# Reshaping a minibinder against an LPXTG cell wall anchor domain-containing protein

Our target was an LPXTG cell wall anchor domain-containing protein, and the sequence here may represent just one domain of it. The site was a long, largely hydrophobic helical face, with aromatic side chains toward both ends and basic ones at its C-terminal end.

Target sequence: MGYLKYTQYVYLLIAVAFIYDGITKLNEPDGTPWLSFLIAGVSVFMFFFRRKFSKKFDDHYKKQ

Starting minibinder, 94 residues long: SPSEEAEAAKLASILRETKMLLTAIGKEATDTARESDDPRAAIETFMEFGGKVVGTVIKNNPKLRNDALGLLSEFNDYLEKALEEILAEIAANQ

Every structure and every effect on binding described here was inferred by calculation, and none was measured.

In the starting model, two binder helices lay along the site. From helix 1, I14, E17, L21 and I25 covered the target from W34 to V42, while E28 and E35 formed salt bridges with target R50. Helix 2 ran back the other way, from target F53 to W34. Both chains had a phenylalanine at position 49, so we will need to keep those two apart.

## Round 1: E17H/I25R/F49D

The combination E17H/I25R/F49D was predicted to be deleterious relative to the starting design. Binder E17 had rested against target L35, binder I25 against target V42, and binder F49 against target V42 and F45. The variant could not be placed reliably, leaving no new contacts to read. Plausibly, two charged side chains were a poor match for the greasy patch around V42. The starting design stayed.

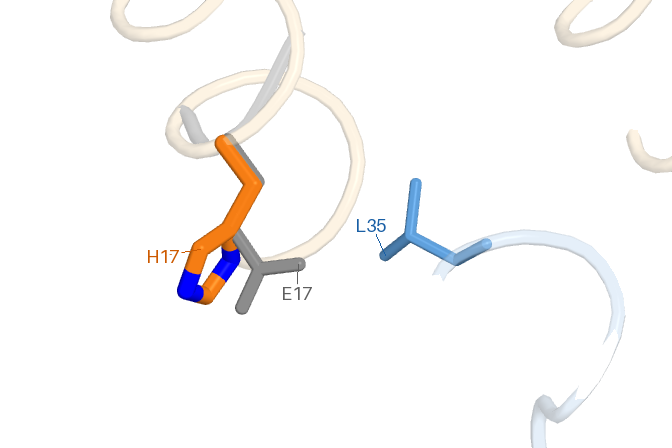
E17H is shown by target L35, with the variant laid onto the earlier design's pose, the old side chain in gray, the new one in orange and the target residue in blue. These views use one predicted model apiece and draw its polar contacts as dashes; the text counts only contacts that most of the models share.

## Round 2: E35Q/D37V/V57F

E35Q/D37V/V57F gave a poorer predicted binder than the start and was dropped. Binder E35 had touched target L4 and paired with R50, loop residue D37 had grazed target F53, and binder V57 had leaned on target W34. No trustworthy complex emerged. Glutamine cannot keep a salt bridge, and phenylalanine may have crowded the tryptophan, but these effects could not be separated.

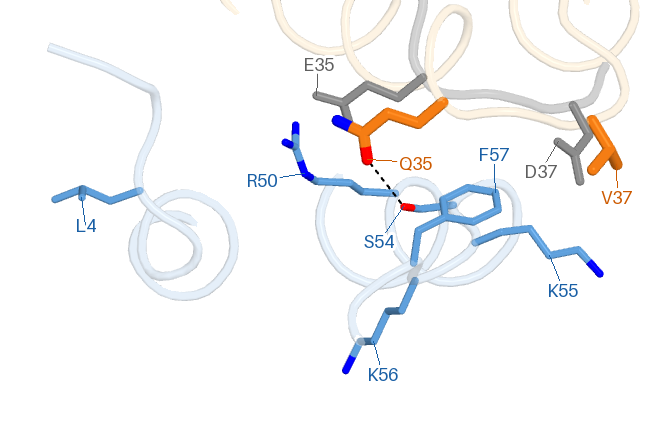
E35Q and D37V are shown with target L4, R50 and S54 through F57.

## Round 3: N61E

The single replacement N61E was computed to be favorable. In the loop after helix 2, the binder's asparagine had only brushed target W34, whereas glutamate packed against it. Its extra methylene probably supplied the reach, although the new charge may also have mattered. This became the best design so far, and N61E was carried forward.

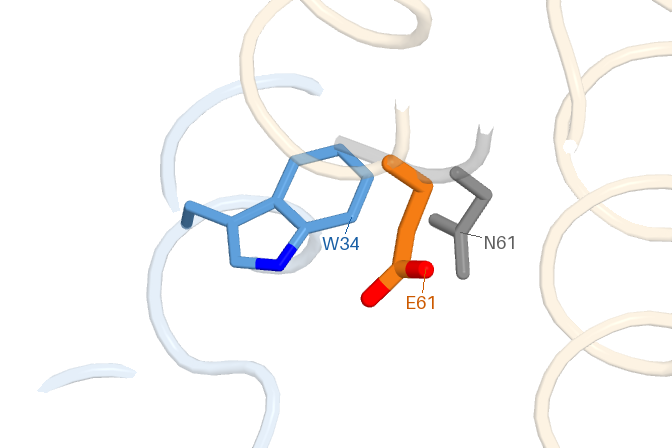
N61E is shown beside target W34.

## Round 4: L21I/E28I/A41D

With L21I/E28I/A41D added to the N61E design, the predicted effect was negative. Binder I21 kept the leucine's contacts with target I39 and V42 but lost L38. Binder I28 still lay against target Y11 and M46, but gave up the hydrogen bond to Y11 and the salt bridge to R50. Binder D41 hardly reached target F53, where alanine had nestled.

Elsewhere, binder T45 lost target F45 and binder V53 lost target L38. This suggested a loosening along both helices, and the set was discarded.

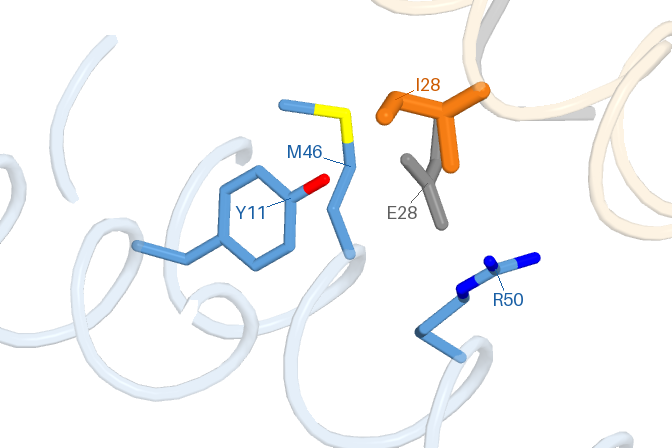
E28I is shown with target Y11, M46 and R50.

## Round 5: D37E

D37E was predicted to be neutral. The aspartate in the binder's connecting loop had skimmed target F53 and K55, and glutamate skimmed K56 instead. Trading marginal contacts while keeping the same charge apparently mattered little, and D37 was retained.

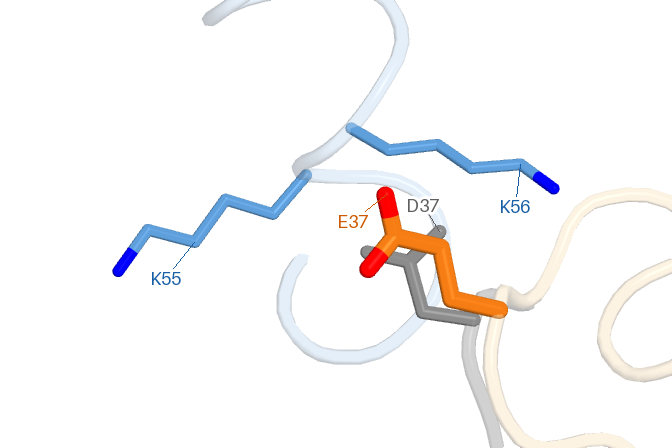
D37E is shown near target K55 and K56.

## Round 6: T45V

The calculation neither favored nor disfavored T45V. On binder helix 2, threonine had contacted target F45 and F49, while valine reached only target F49. The two side chains have similar shapes, and the result suggested that neither the hydroxyl nor the F45 contact was essential. T45 stayed.

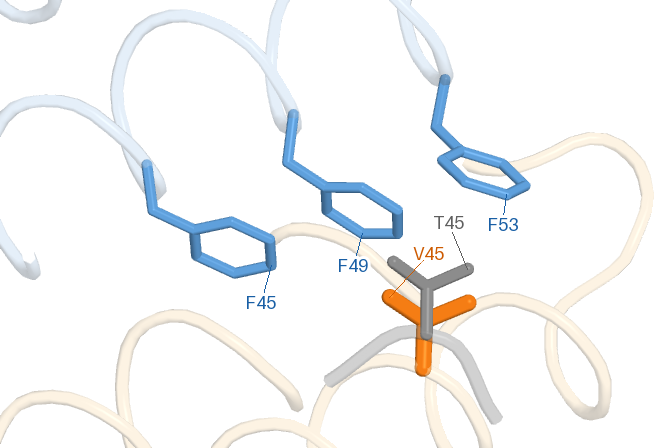
T45V is shown among target F45, F49 and F53.

## Round 7: F49Y

The binder replacement F49Y left predicted binding about the same. Tyrosine preserved the ring's packing against target V42 and F45 and added a hydrogen bond to the backbone of target G41. A new hydrogen bond need not be a net gain, and this one may only have repaid the cost of taking the hydroxyl out of water. Phenylalanine was kept.

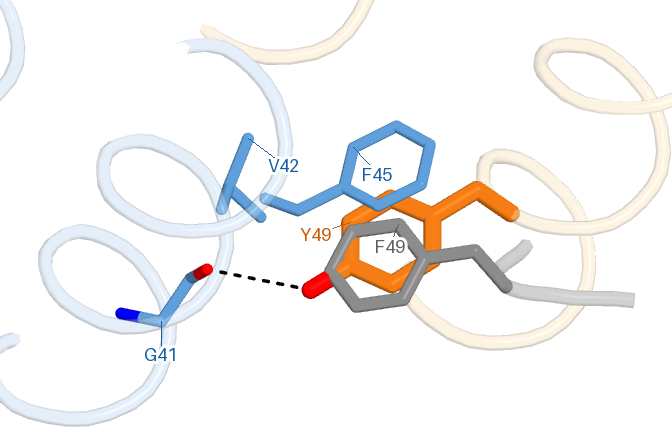
Binder F49Y is shown with target G41, V42 and F45.

## Round 8: T32F/D37Y/N60V

T32F/D37Y/N60V was strongly disfavored by the calculation. Binder T32 had sat against target F53, with binder D37 at the fringe nearby, and binder N60 had met target W34 at the opposite end. The variant's position on the target was uncertain. Two added rings might have overfilled the space near F53, though N60V could equally have contributed. None was retained.

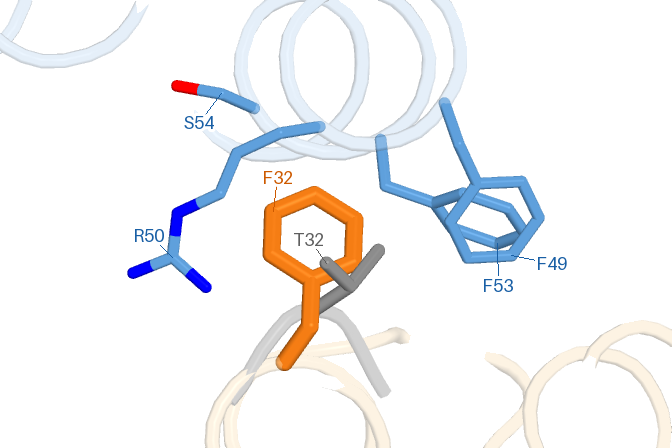
T32F is shown with target F49, R50, F53 and S54.

## Round 9: K10Y/D37N/N60D

For K10Y/D37N/N60D, the predicted effect was large and negative. Binder K10 had made only glancing contact with target D30 and T32, as had binder D37 with target F53 and K55, while binder N60 had packed against target W34. There was no dependable model of the new complex. A carboxylate against the tryptophan was one possible liability, but the contacts did not explain so large a drop. The N61E design remained the best so far.

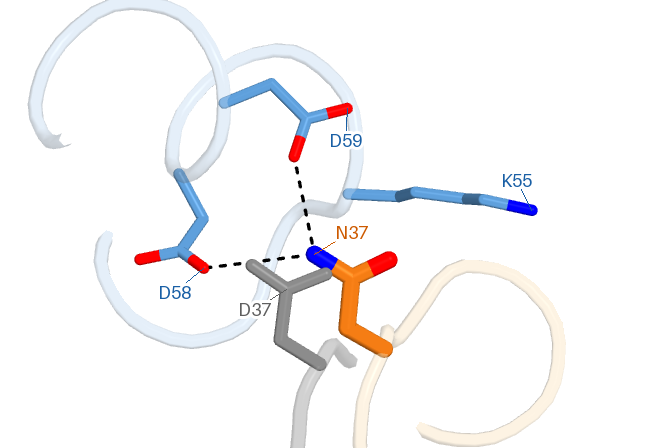
D37N is shown near target K55, D58 and D59.

## Round 10: L21G/S36E/V57F

L21G/S36E/V57F produced a far poorer predicted binder and was set aside. Binder L21 had fitted among target L38, I39 and V42. Binder S36 had touched target F53 and hydrogen-bonded to its backbone, and binder V57 had flanked target W34 in the starting model.

The calculation found no convincing arrangement for the variant. Glycine removes the side chain and tends to destabilize helices, making it a likely contributor. V57F had also appeared in round 2, but in neither case alone.

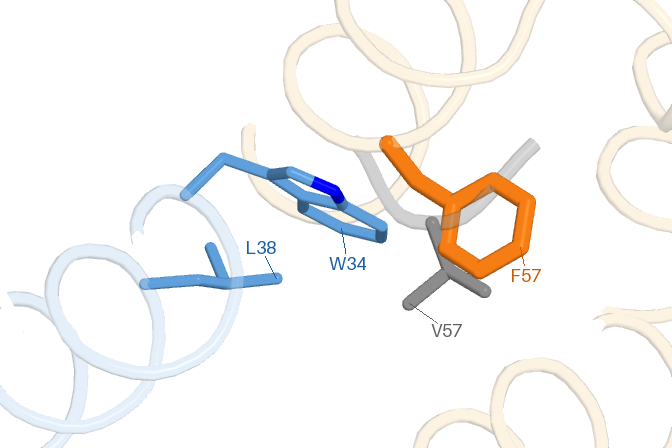
V57F is shown with target W34 and L38.

## Round 11: E28R/D38P/V57R

E28R/D38P/V57R was computed to be highly unfavorable. Binder E28 had engaged target Y11, M46 and R50, binder D38 had just reached target F53, and binder V57 lay at the end facing target W34. No reliable binding mode remained. Reversing the charge at position 28 would be expected to turn attraction to R50 into repulsion, and the proline or the second arginine may have added strain. All three were left behind.

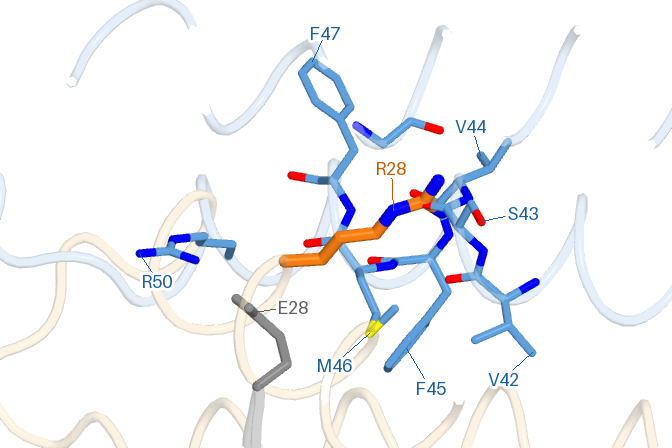
E28R is shown with target Y11, V42 through F47, and R50, with the variant laid onto the earlier design's pose.

## Round 12: L21K/D38L/F46D

The set L21K/D38L/F46D was predicted to be severely deleterious. It put charges where binder L21 had met target L38, I39 and V42, and where binder F46 had met target F45. Binder D38 had been peripheral. The new contacts could not be modelled with confidence, but burying unpaired charges against a nonpolar face was a reasonable explanation. The best design so far was unchanged.

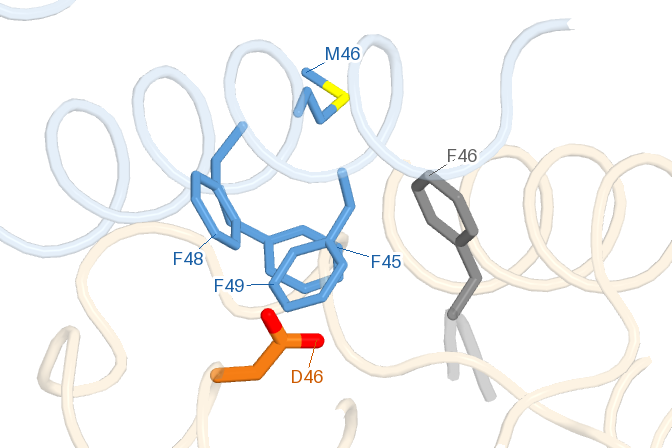
F46D is shown with target F45, M46, F48 and F49, with the variant superimposed on the earlier design's pose.

## Round 13: A42M

A42M made no appreciable difference to predicted binding. Alanine on binder helix 2 had touched target F53, and methionine reached target F49 instead. Binder E35 gained packing against target F53, while binder E28, S36 and T45 lost theirs against target R50, F53 and F45, respectively. The interface seemed to absorb the larger side chain by rearranging, and A42 was kept.

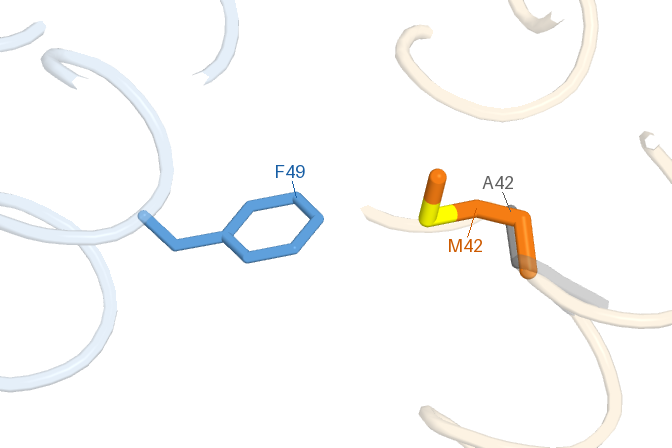
A42M is shown by target F49, with the old binder laid onto the new pose.

## Round 14: I25M/R34G/A42T

The calculation heavily disfavored I25M/R34G/A42T. Binder I25 had contacted target V42 and binder A42 target F53, whereas binder R34 had no consistent partner on the target. The variant's placement was unreliable. Size alone at position 42 was an unlikely cause, since methionine had been tolerated. Glycine and the β-branched threonine may instead have weakened their helices, or M25 may have fitted poorly. The set was dropped.

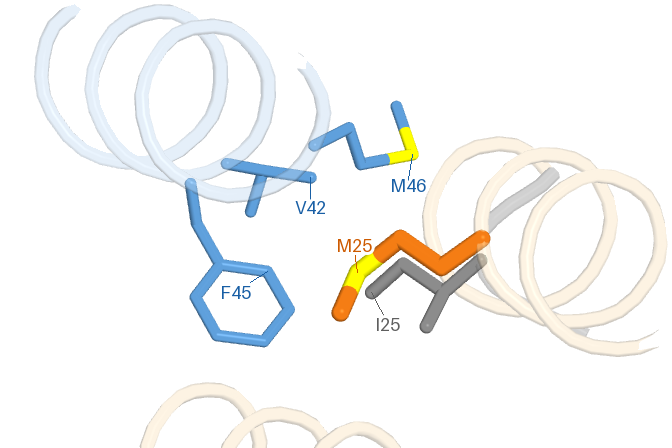
I25M is shown with target V42, F45 and M46, with the variant laid onto the earlier design's pose.

## Round 15: E28H/R34L/E35D

E28H/R34L/E35D was a poorer predicted binder than the N61E design, which stayed in place. Binder H28 kept the hydrogen bond to target Y11 and the packing against Y11, M46 and R50. It even added a hydrogen bond to the M46 backbone, but the salt bridge to R50 was gone.

Binder E35 had shared a backbone hydrogen bond with target K55, whereas D35 merely grazed target F53 and F57. Binder position 34 still made no steady contact, and binder T45 lost target F45. The missing salt bridge and backbone link probably outweighed the gain.

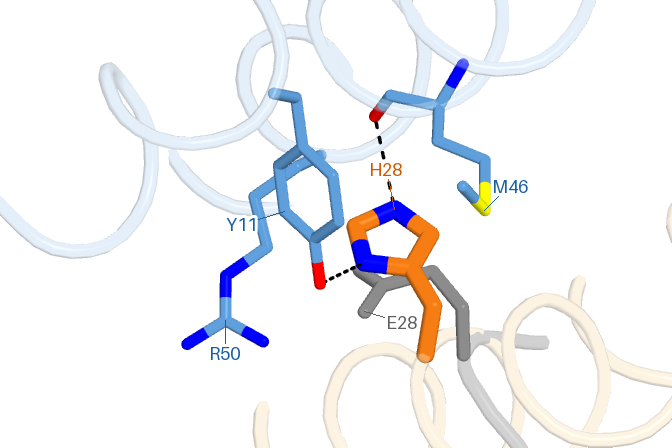
E28H is shown with target Y11, M46 and R50.

## Round 16: E17T/F46A/Q94N

E17T/F46A/Q94N was predicted to be strongly beneficial, and all three replacements were kept. Binder T17 retained the contact with target L35 and added I39. Binder F46 had packed against target F45, while A46 met target F49. At the binder's C-terminus, position 94 had no steady target contact before or after.

Elsewhere, binder A29 and T32 both gained contact with target F49, and T32 also reached target S54. Removing the binder's bulky ring may have opened a pocket between its helices for target F49. Still, no replacement was tested alone, so the credit belonged to the set.

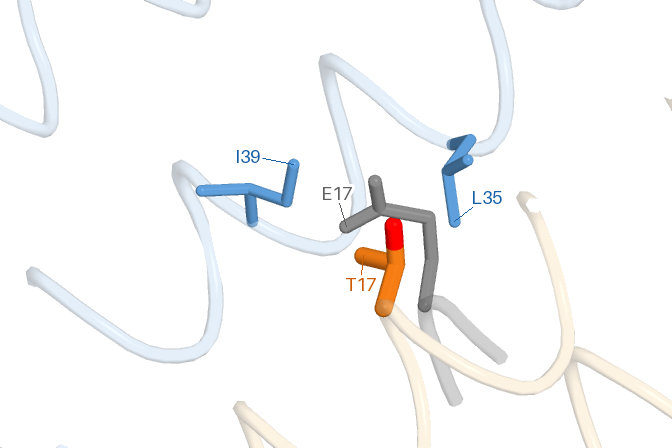
E17T is shown with target L35 and I39.

## The design with E17T/F46A/N61E/Q94N

The best design overall combined rounds 3 and 16. It was a far better predicted binder than the start, and its interface was modelled with confidence.

Final sequence: SPSEEAEAAKLASILRTTKMLLTAIGKEATDTARESDDPRAAIETAMEFGGKVVGTVIKNEPKLRNDALGLLSEFNDYLEKALEEILAEIAANN

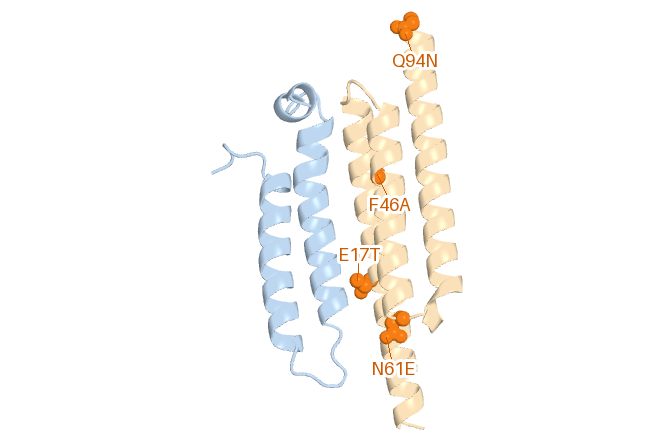
The whole final complex is shown with the target in pale blue, the binder in pale orange and the side chains of E17T/F46A/N61E/Q94N as orange spheres.

## What this target wants from a binder

The predictions favored a nonpolar center, with binder L21, I25, F49 and V53 covering target L38, I39, V42 and F45. Either phenylalanine or tyrosine served at binder position 49. Around target F49 and F53, the preferred design offered small side chains, namely A29, T32, A42, T45 and A46, although methionine at 42 and valine at 45 were tolerated.

At the other end, binder T17 met target L35 and I39, and binder I14 and N60 flanked target W34. Glutamate was favored at binder position 61, though its packing against W34 was not evident in the final model.

Among polar contacts, the predictions favored keeping binder E28, which both hydrogen-bonded to target Y11 and paired with R50. Binder E35 and S36 bonded to the target backbone at K55 and F53, and binder D37 formed a salt bridge with target K55 in the final model.

The disfavored combinations suggested what to avoid, though none isolated a single cause: charges in the hydrophobic center, glycine within the helices, large side chains at binder positions 32 and 57, and loss of the glutamate facing target R50.